# Design review: a nanobody against a VRR-NUC domain protein

A phenylalanine on a helix was the most distinctive residue of the binding site on this target, a VRR-NUC domain-containing protein from Acetobacteraceae. All structures and binding effects described here were computed from modelled interfaces, and none was measured.

Target sequence: MIAHTEDRLHQHIWNALQFILPAGAVPQSFENRQNGAREGARRKARGCLPGWPDLGIVWNERTYYIELKAPKGRLSPEQKVKHAELRAAGAKVGVCRSLDEVIDFLRSVGMPVRAEVMA

Starting nanobody (VHH): EVQLVESGGGLVQPGGSLTLSCAASGFTFSNYSMAWYRQAPGKKRELVAGVLTSGIVAYMDSVKGRFTISRDNAKNSVYLQMNSLRAEDTAVYYCAALISLGISTNKYYWGQGTLVTVSS

Predicted complex (target, then binder):
């Protein structure tokens, strides 16, 4: 009955991005789940590379990626390599475990996120 | 059946105030982010304000400081307090619920809208 923690986080963050991103931001969710060896091979043959982050945002000529993890989740070796490659190419890559961490990451790399807490 | 019913629209003078209400039914209200959108004639529908399940709110730049979104989960309702109204705020205002229960898909439920006219 416990839903997949990262899947629920992914949906929660995706929904929040609809409201908190600045004007002109273009978010995209990336589906990396495989449904068996045949589907995984088919996706790889089409260029769906392992380790790609869960979310991407393009805004103000910059590219941002967010890897979402459950509280105790660890990066896979493929994710570590891909994140390093993306950062070397100039993207901002964050690993986040909550909406607050997403907001903090995006602000820390210069995105004016529209989130506030009501008094 | 999901229903969102807006109320509180009307004619108001510039500088005036209105409170919009949206009563929701047919879903577990507290589990979904709620928003107000507006659409003026000849323009695209635009986000005015949103309130997330976490309690975080967001406003479009032109209404920040003038409008306040809130929700009452016990009453299955979302509100938009609009102060210091301007002619450019004239639009049909829609209540929306972001329903994204599937992977990689977003779905919105929309109300029928309530007209706000700001005119001298």
């Amino acid at each position: 009955m416990i839903a997949h923690t990262e899947d629920r986080l992914h949906q929660h963050i995706w929904n929040a991005l609809q409201f908190i991103l600045p004007a002109g931001a273009v978010p995209q969710s990336f589906e990396n789940r495989q449904n068996g060896a045949r589907e995984g091979a088919r996706r790889k043959a089409r260029g769906c590379l392992p380790g790609w982050p869960d979310l991407g945002i393009v805004w103000n000529e910059r590219t941002y990626y967010i890897e979402l993890k459950a509280p105790k989740g660890r990066l896979s070796p493929e994710q570590k390599v891909k994140h390093a490659e993306l950062r070397a190419a100039g993207a901002k890559v964050g690993v986040c475990r909550s909406l607050d961490e997403v907001i903090d990451f995006l602000r820390s790399v210069g995105m004016p996120v529209r989130a506030e807490v009501m008094a | 059946e999901v229903q969102l019913v807006e109320s509180g629209g009307g004619l108001v003078q510039p500088g005036g105030s209105l409170t919009l209400s949206c009563a929701a039914s047919g879903f577990t209200f507290s589990n979904y982010s709620m928003a107000w959108y507006r659409q003026a004639p000849g323009k695209k529908r635009e986000l005015v304000a949103g309130v997330l399940t976490s309690g975080i709110v967001a406003y479009m730049d032109s209404v920040k400081g003038r409008f306040t979104i809130s929700r009452d989960n016990a009453k299955n309702s979302v509100y938009l307090q609009m102060n210091s109204l301007r002619a450019e705020d004239t639009a049909v205002y829609y209540c929306a619920a972001l329903i994204s229960l599937g992977i990689s898909t977003n779905k919105y439920y929309w109300g029928q809208g309530t007209l706000v006219t700001v005119s001298s």

Numbering runs sequentially along each chain and follows no antibody scheme. In the starting model, the phenylalanine, target F19, was surrounded by binder S33, A35, L47, L52, A58 and L98. CDR2 ran alongside target residues R114 to M118, while CDR3 reached target W14, N15 and Q18. Each candidate was built on, and compared with, the best design so far, called the baseline.

## 1. S33N

The CDR1 mutation S33N was predicted to be advantageous and entered the baseline. Both serine and asparagine rested against target F19. The new contacts appeared in CDR3, where the backbones of I99 and S100 hydrogen-bonded to target N15, and S100 also bonded to target H12. The longer side chain may have helped indirectly by settling that loop.

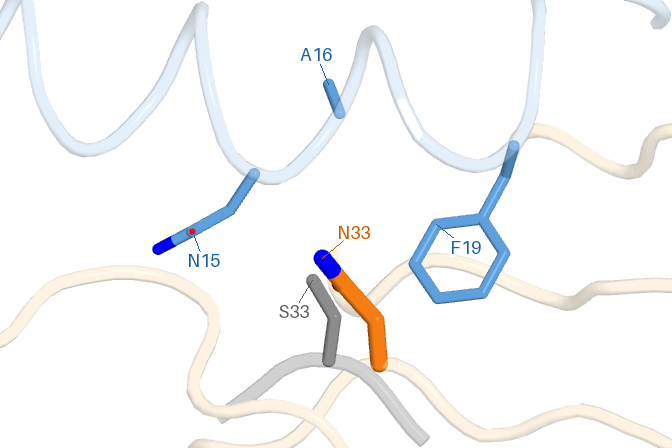
S33N beside target N15, A16 and F19, with the old side chain in gray, the new one in orange and target residues in blue. Only one of the repeated predictions is pictured each time, with dashes for its possible hydrogen bonds; the text counts only contacts that most of the models share.

## 2. I99G

I99G, in CDR3, was predicted to be tolerated, with no gain, so the baseline kept isoleucine. The hydrogen bond from this position to target N15 used the backbone and survived removal of the side chain. Binder S100 and G102 lost their backbone bonds to target N15 and Q11, respectively, at no evident cost.

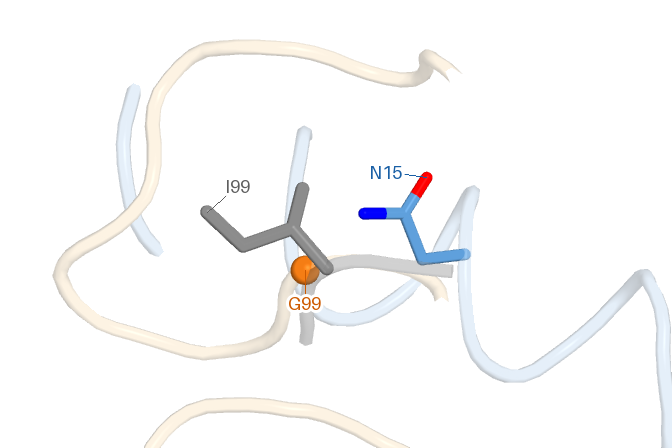
I99G with target N15.

## 3. L98Y and G102Q

Together, the CDR3 mutations L98Y and G102Q were predicted to be severely damaging, and neither was kept. L98 had lain against target N15, Q18 and F19, and the G102 backbone had bonded to target Q11. The candidate could not be placed reliably on the target. Tyrosine may have crowded the space around F19, or glutamine may have disturbed the loop, but their effects could not be separated.

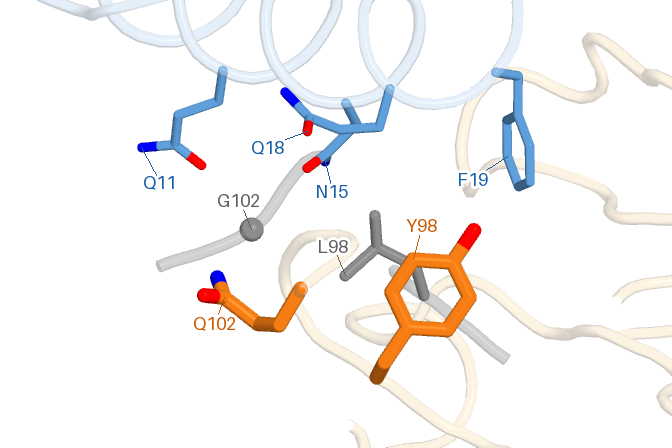
L98Y and G102Q with target Q11, N15, Q18 and F19.

## 4. S100H

S100H was predicted to be damaging and was dropped. This CDR3 serine had hydrogen-bonded to target H12 and, through its backbone, to target N15, whereas histidine only leaned against N15. Binder I99 and G102 also lost backbone bonds, and L101 lost contact with target R8. The ring was probably too bulky for a loop lying so close to the helix.

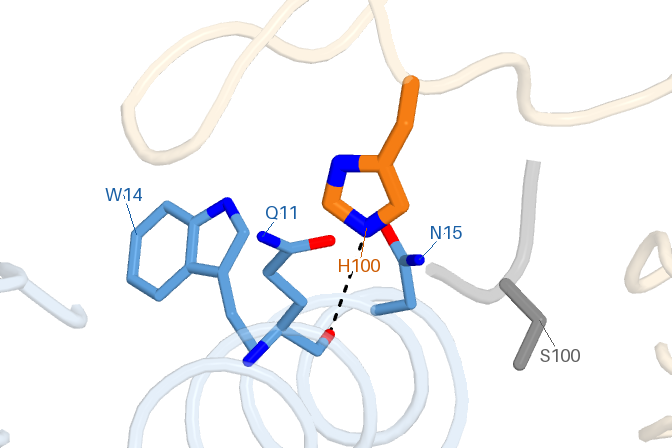
S100H with target Q11, W14 and N15, the old binder superimposed on the new pose.

## 5. Y59K

In CDR2, Y59K was predicted to be damaging, and tyrosine stayed. Either side chain only grazed target R114 and E116, and lysine formed no salt bridge with the glutamate. Nearby, binder V57 stopped packing against E116, suggesting that the aromatic ring had helped position this stretch of the binder.

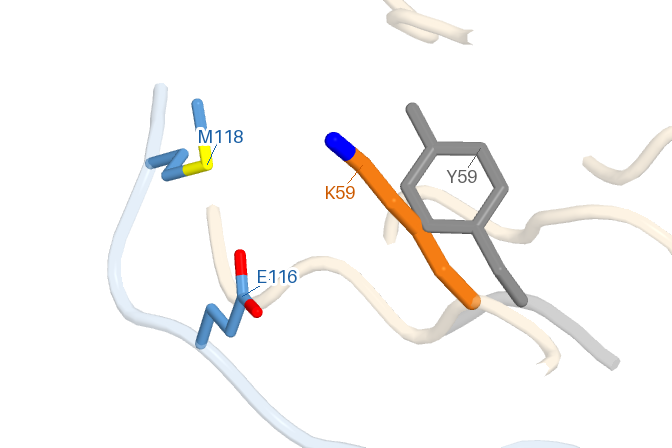
Y59K with target E116 and M118.

## 6. G102S and N106V

The CDR3 pair G102S and N106V was predicted to be advantageous, and both were carried forward. Position 102 gave up its backbone bond to target Q11 and kept only a marginal contact. Position 106 exchanged a hydrogen bond to target W14 for packing against target N15.

The surrounding network shifted too. Binder N33 and the L98 backbone gained bonds to N15, and S100 bonded to the Q11 backbone. Lost were the packing of L98 against N15, the I99 backbone bond to N15 and the S100 bond to target H12. The loop seemed to fit the helix better overall, though neither mutation could be credited alone.

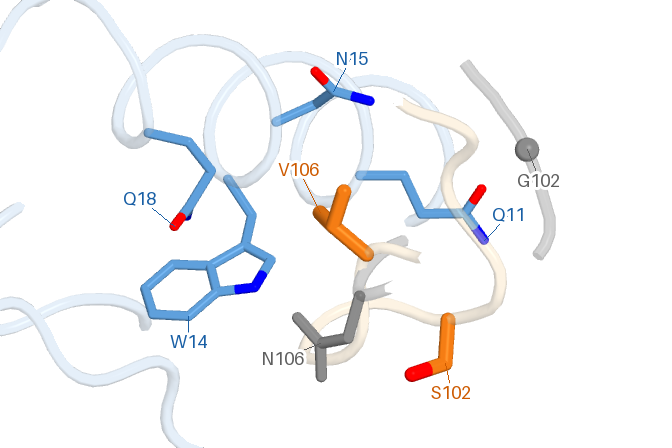
G102S and N106V with target Q11, W14, N15 and Q18.

## 7. A35R

A35R, in CDR1, was predicted to be highly damaging and was rejected. Alanine had sat directly against target F19, and with arginine no dependable pose emerged. A long, charged side chain probably could not fit where a methyl group had met the ring.

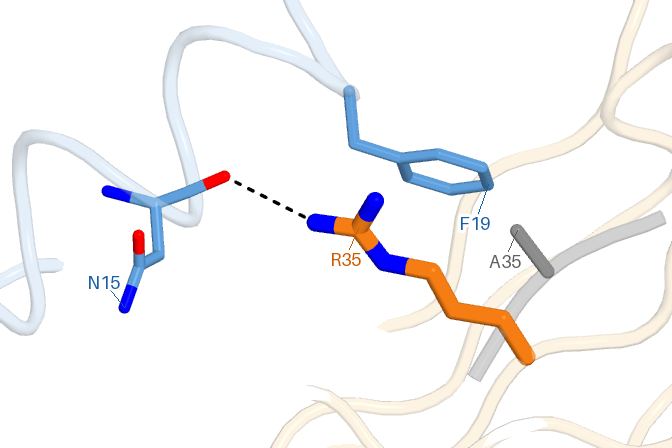
A35R with target N15 and F19.

## 8. L98V

The candidate carrying L98V was predicted to be tolerated, leaving the baseline unchanged. Valine preserved this CDR3 position's backbone bond to target N15 and its contact with target F19. It no longer reached target Q18, but binder V106 picked up that contact, which may have compensated for the shorter side chain.

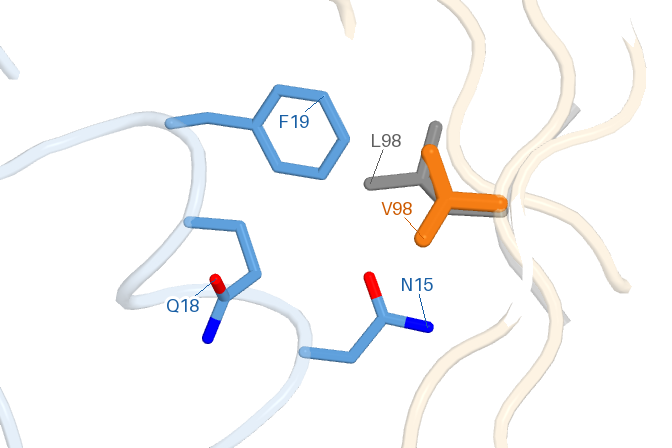
L98V with target N15, Q18 and F19.

## 9. I99A

I99A was predicted to be tolerated but offered no improvement and was not adopted. Isoleucine and alanine alike made only glancing contact with target N15, so little direct packing was at stake. Elsewhere in CDR3, the S100 bond to the target Q11 backbone and the I103 backbone bond to target S29 disappeared without a clear penalty.

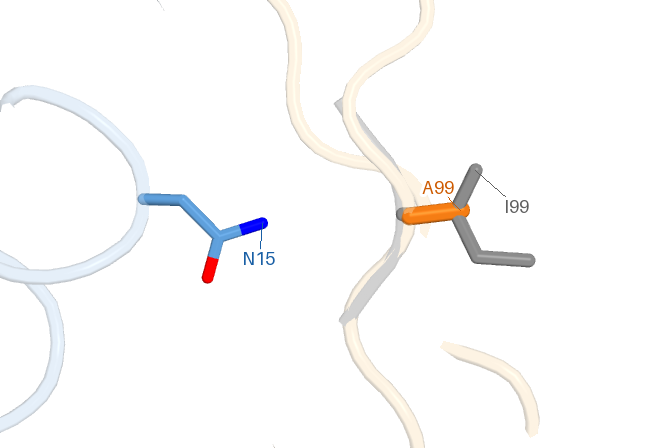
I99A with target N15.

## 10. I103L

Further along CDR3, I103L was predicted to be tolerated, and the baseline stood. Leucine retained the packing against target H10 and E31 and the backbone bond to target S29, and it also reached target D7 and Q11. Binder S104 gained packing and hydrogen bonds with E31. The contacts did not explain why this broader interface brought no benefit.

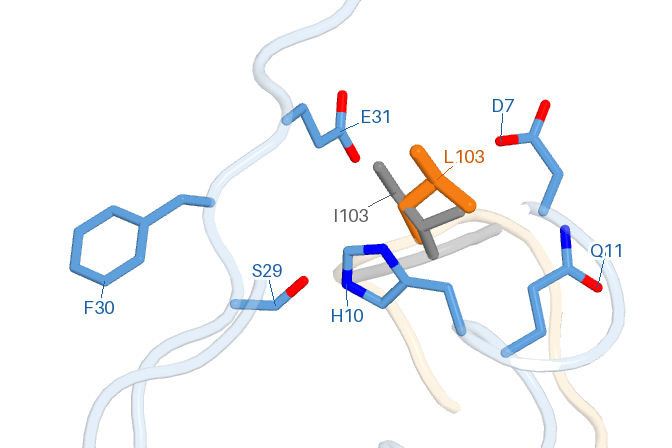
Binder I103L with target D7, H10, Q11, S29, F30 and E31.

## 11. G50A and A58V

Combining G50A and A58V in CDR2 was predicted to be damaging, so both were discarded. Alanine at 50 pressed against target F19, which glycine had scarcely reached, while valine at 58 met target F19, I20 and R114 as alanine had. CDR3 gained some packing but lost hydrogen bonds to target Q11 and S29. Extra bulk around the ring may have shifted the binder, with either mutation or both responsible.

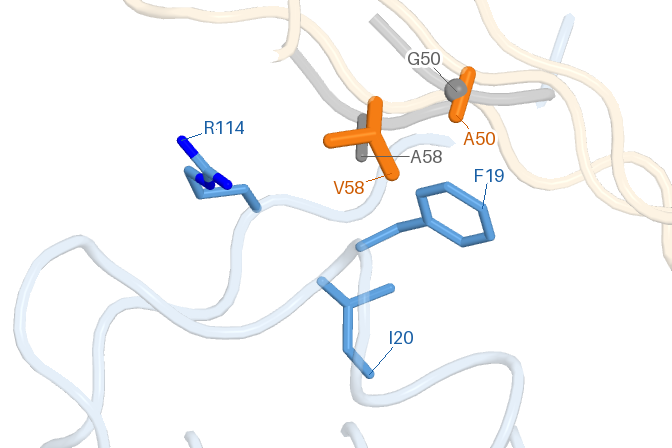
G50A and A58V with target F19, I20 and R114.

## 12. I56R

The CDR2 mutation I56R was predicted to be severely damaging and went no further. Isoleucine had covered a nonpolar patch formed by target L99 and A115. Arginine instead made a salt bridge with target D100 and lay against target I103 and E116. Binder A58 and Y59 lost their packing with target I20 and E116, respectively. The new charge pair apparently could not repay the loss of hydrophobic fit.

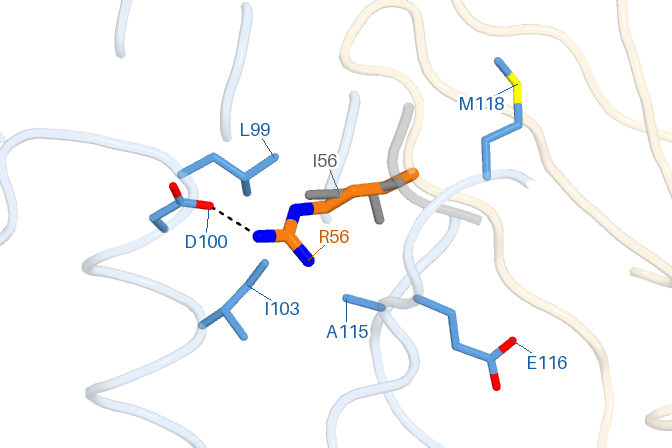
I56R with target L99, D100, I103, A115, E116 and M118.

## 13. I103H

Binder I103H was predicted to be tolerated, roughly matching the baseline without replacing it. Histidine kept the contacts with target H10, E31 and S29 and added packing and a hydrogen bond with target D7, while binder S100 lost its packing against target Q11. This CDR3 position seemed permissive, perhaps because isoleucine, leucine and histidine all supported the same backbone bond to S29.

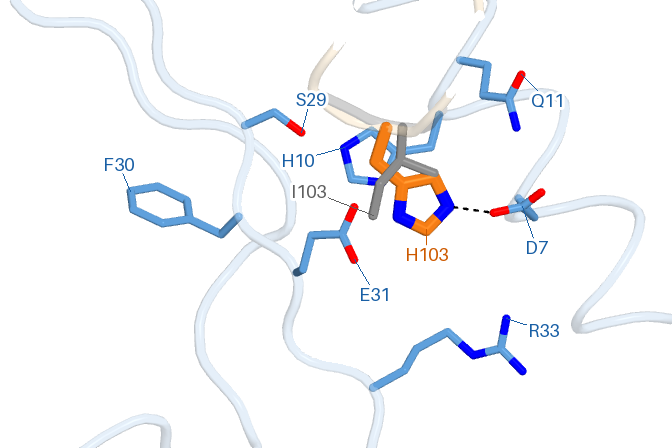
Binder I103H with target D7, H10, Q11, S29, F30, E31 and R33.

## 14. N33S

The CDR1 reversion N33S was predicted to be damaging, so asparagine remained. Serine still bonded to target N15 and touched target F19, but binder S100 lost its hydrogen bond to N15 and V106 lost its packing there. As in the first candidate, the difference showed up in CDR3, strengthening the inference that asparagine supported that loop.

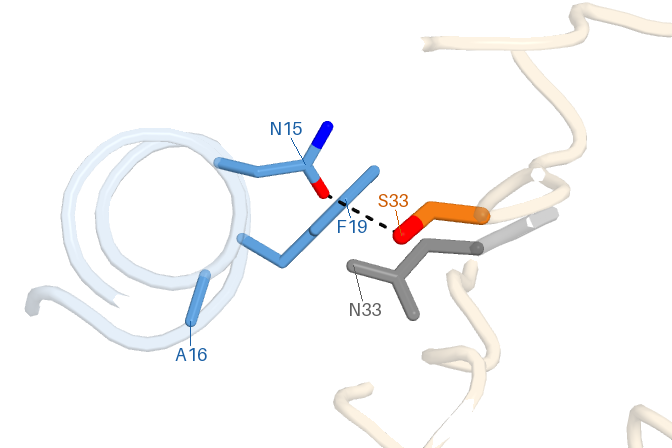
N33S with target N15, A16 and F19.

## 15. V57T

V57T, in CDR2, was predicted to be damaging and was set aside. The main-chain hydrogen bond with target E116 persisted, but packing against target E116 and M118 vanished, as did the backbone bond from binder I103 to target S29. Threonine resembles valine in shape, so the likely problem was a hydroxyl where a nonpolar methyl group had been.

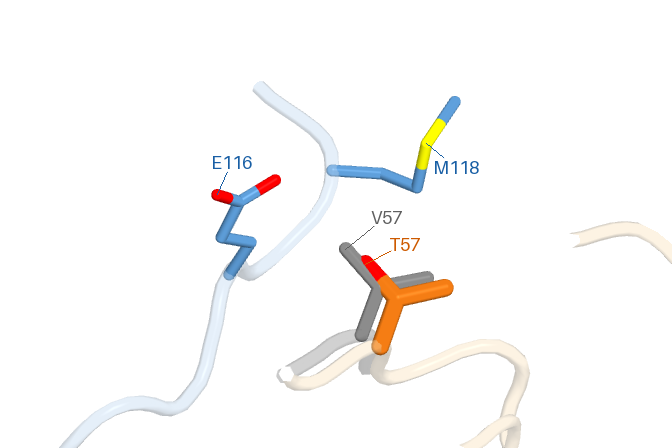
V57T with target E116 and M118.

## 16. A58S

A58S was predicted to be advantageous and joined the baseline. This CDR2 alanine had packed against target F19, I20 and R114. Serine kept the F19 packing and hydrogen-bonded to the backbones of F19 and R114. Satisfying those polar groups with little added bulk plausibly outweighed the packing lost here and between binder S100 and target Q11.

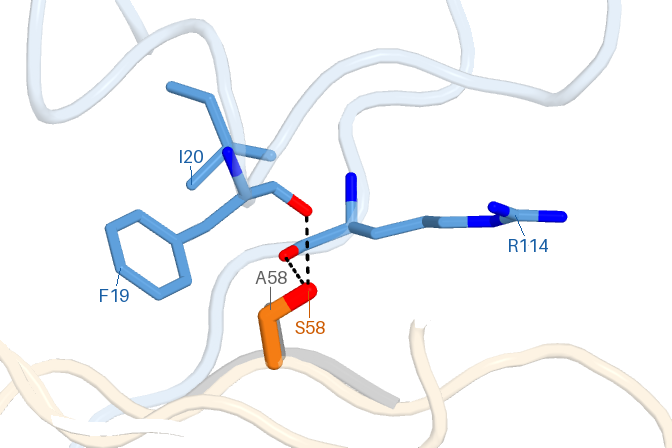
A58S with target F19, I20 and R114.

## 17. S58F

At the same position, S58F was predicted to be strongly damaging, and serine was retained. The bonds to the target backbone disappeared, and the nanobody adopted a different pose, with the new ring against target N15, A16 and F19. The original arrangement probably had no room for an aromatic side chain.

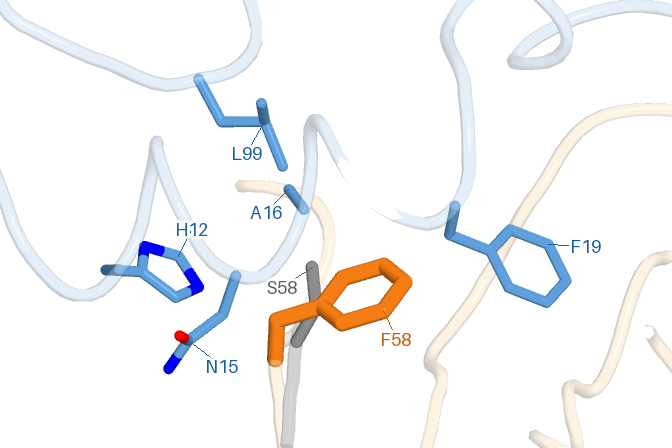
S58F with target H12, N15, A16, F19 and L99, the old binder superimposed on the new pose.

## 18. I99T

The CDR3 mutation I99T was predicted to be damaging and was not kept. Threonine, like isoleucine, merely brushed target N15, yet binder L98 and S100 lost hydrogen bonds to N15, and binder I103 lost its backbone bond to target S29. Because glycine and alanine had been tolerated, reduced size was an unlikely cause. The hydroxyl may have favored another loop conformation.

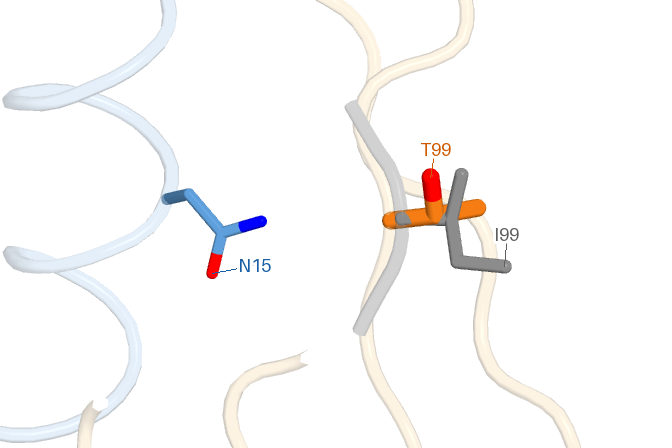
I99T with target N15.

## What this target wants from a binder

The best design overall was candidate 16, carrying S33N, A58S, G102S and N106V. It was predicted to bind far better than the starting nanobody, and its interface was modelled with confidence.

Final nanobody: EVQLVESGGGLVQPGGSLTLSCAASGFTFSNYNMAWYRQAPGKKRELVAGVLTSGIVSYMDSVKGRFTISRDNAKNSVYLQMNSLRAEDTAVYYCAALISLSISTVKYYWGQGTLVTVSS

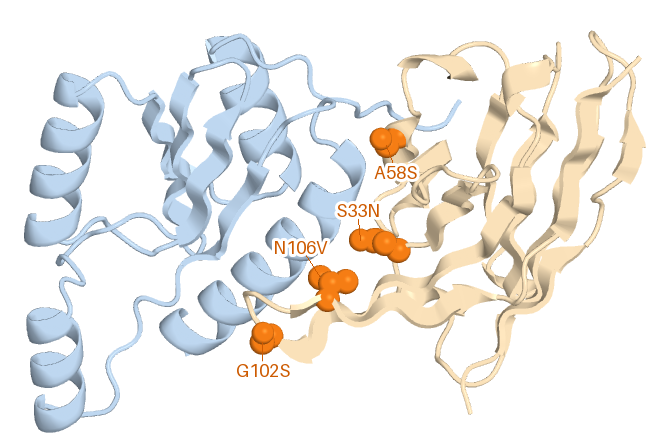
The whole final complex, with the target in pale blue, the binder in pale orange and side chains that differ from the start as orange spheres.

The predictions favored a close, uncrowded enclosure for target F19, built from binder N33, A35, L47, L52, S58 and L98. Alanine suited position 35, and either leucine or valine served at 98. Position 58 did best with serine, small enough to fit and able to bond to the target backbone.

Beside that enclosure, the models preferred nonpolar side chains at binder 56 and 57, facing target L99, A115 and M118, and tyrosine over lysine at 59. Salt bridges from framework D61 and K64 to target R114 and E116 were present at the start and the end, although neither was tested by mutation.

Around target N15, the predictions favored a hydrogen-bond network involving binder N33, the L98 backbone and a small, polar S100, with S102 and V106 adopted as a pair. Binder position 103 accepted leucine or histidine, and 99 accepted glycine or alanine but not threonine. Above all, the predictions argued against bulky additions around target F19 and against trading the hydrophobic contact at binder 56 for a charge, even one that formed a salt bridge.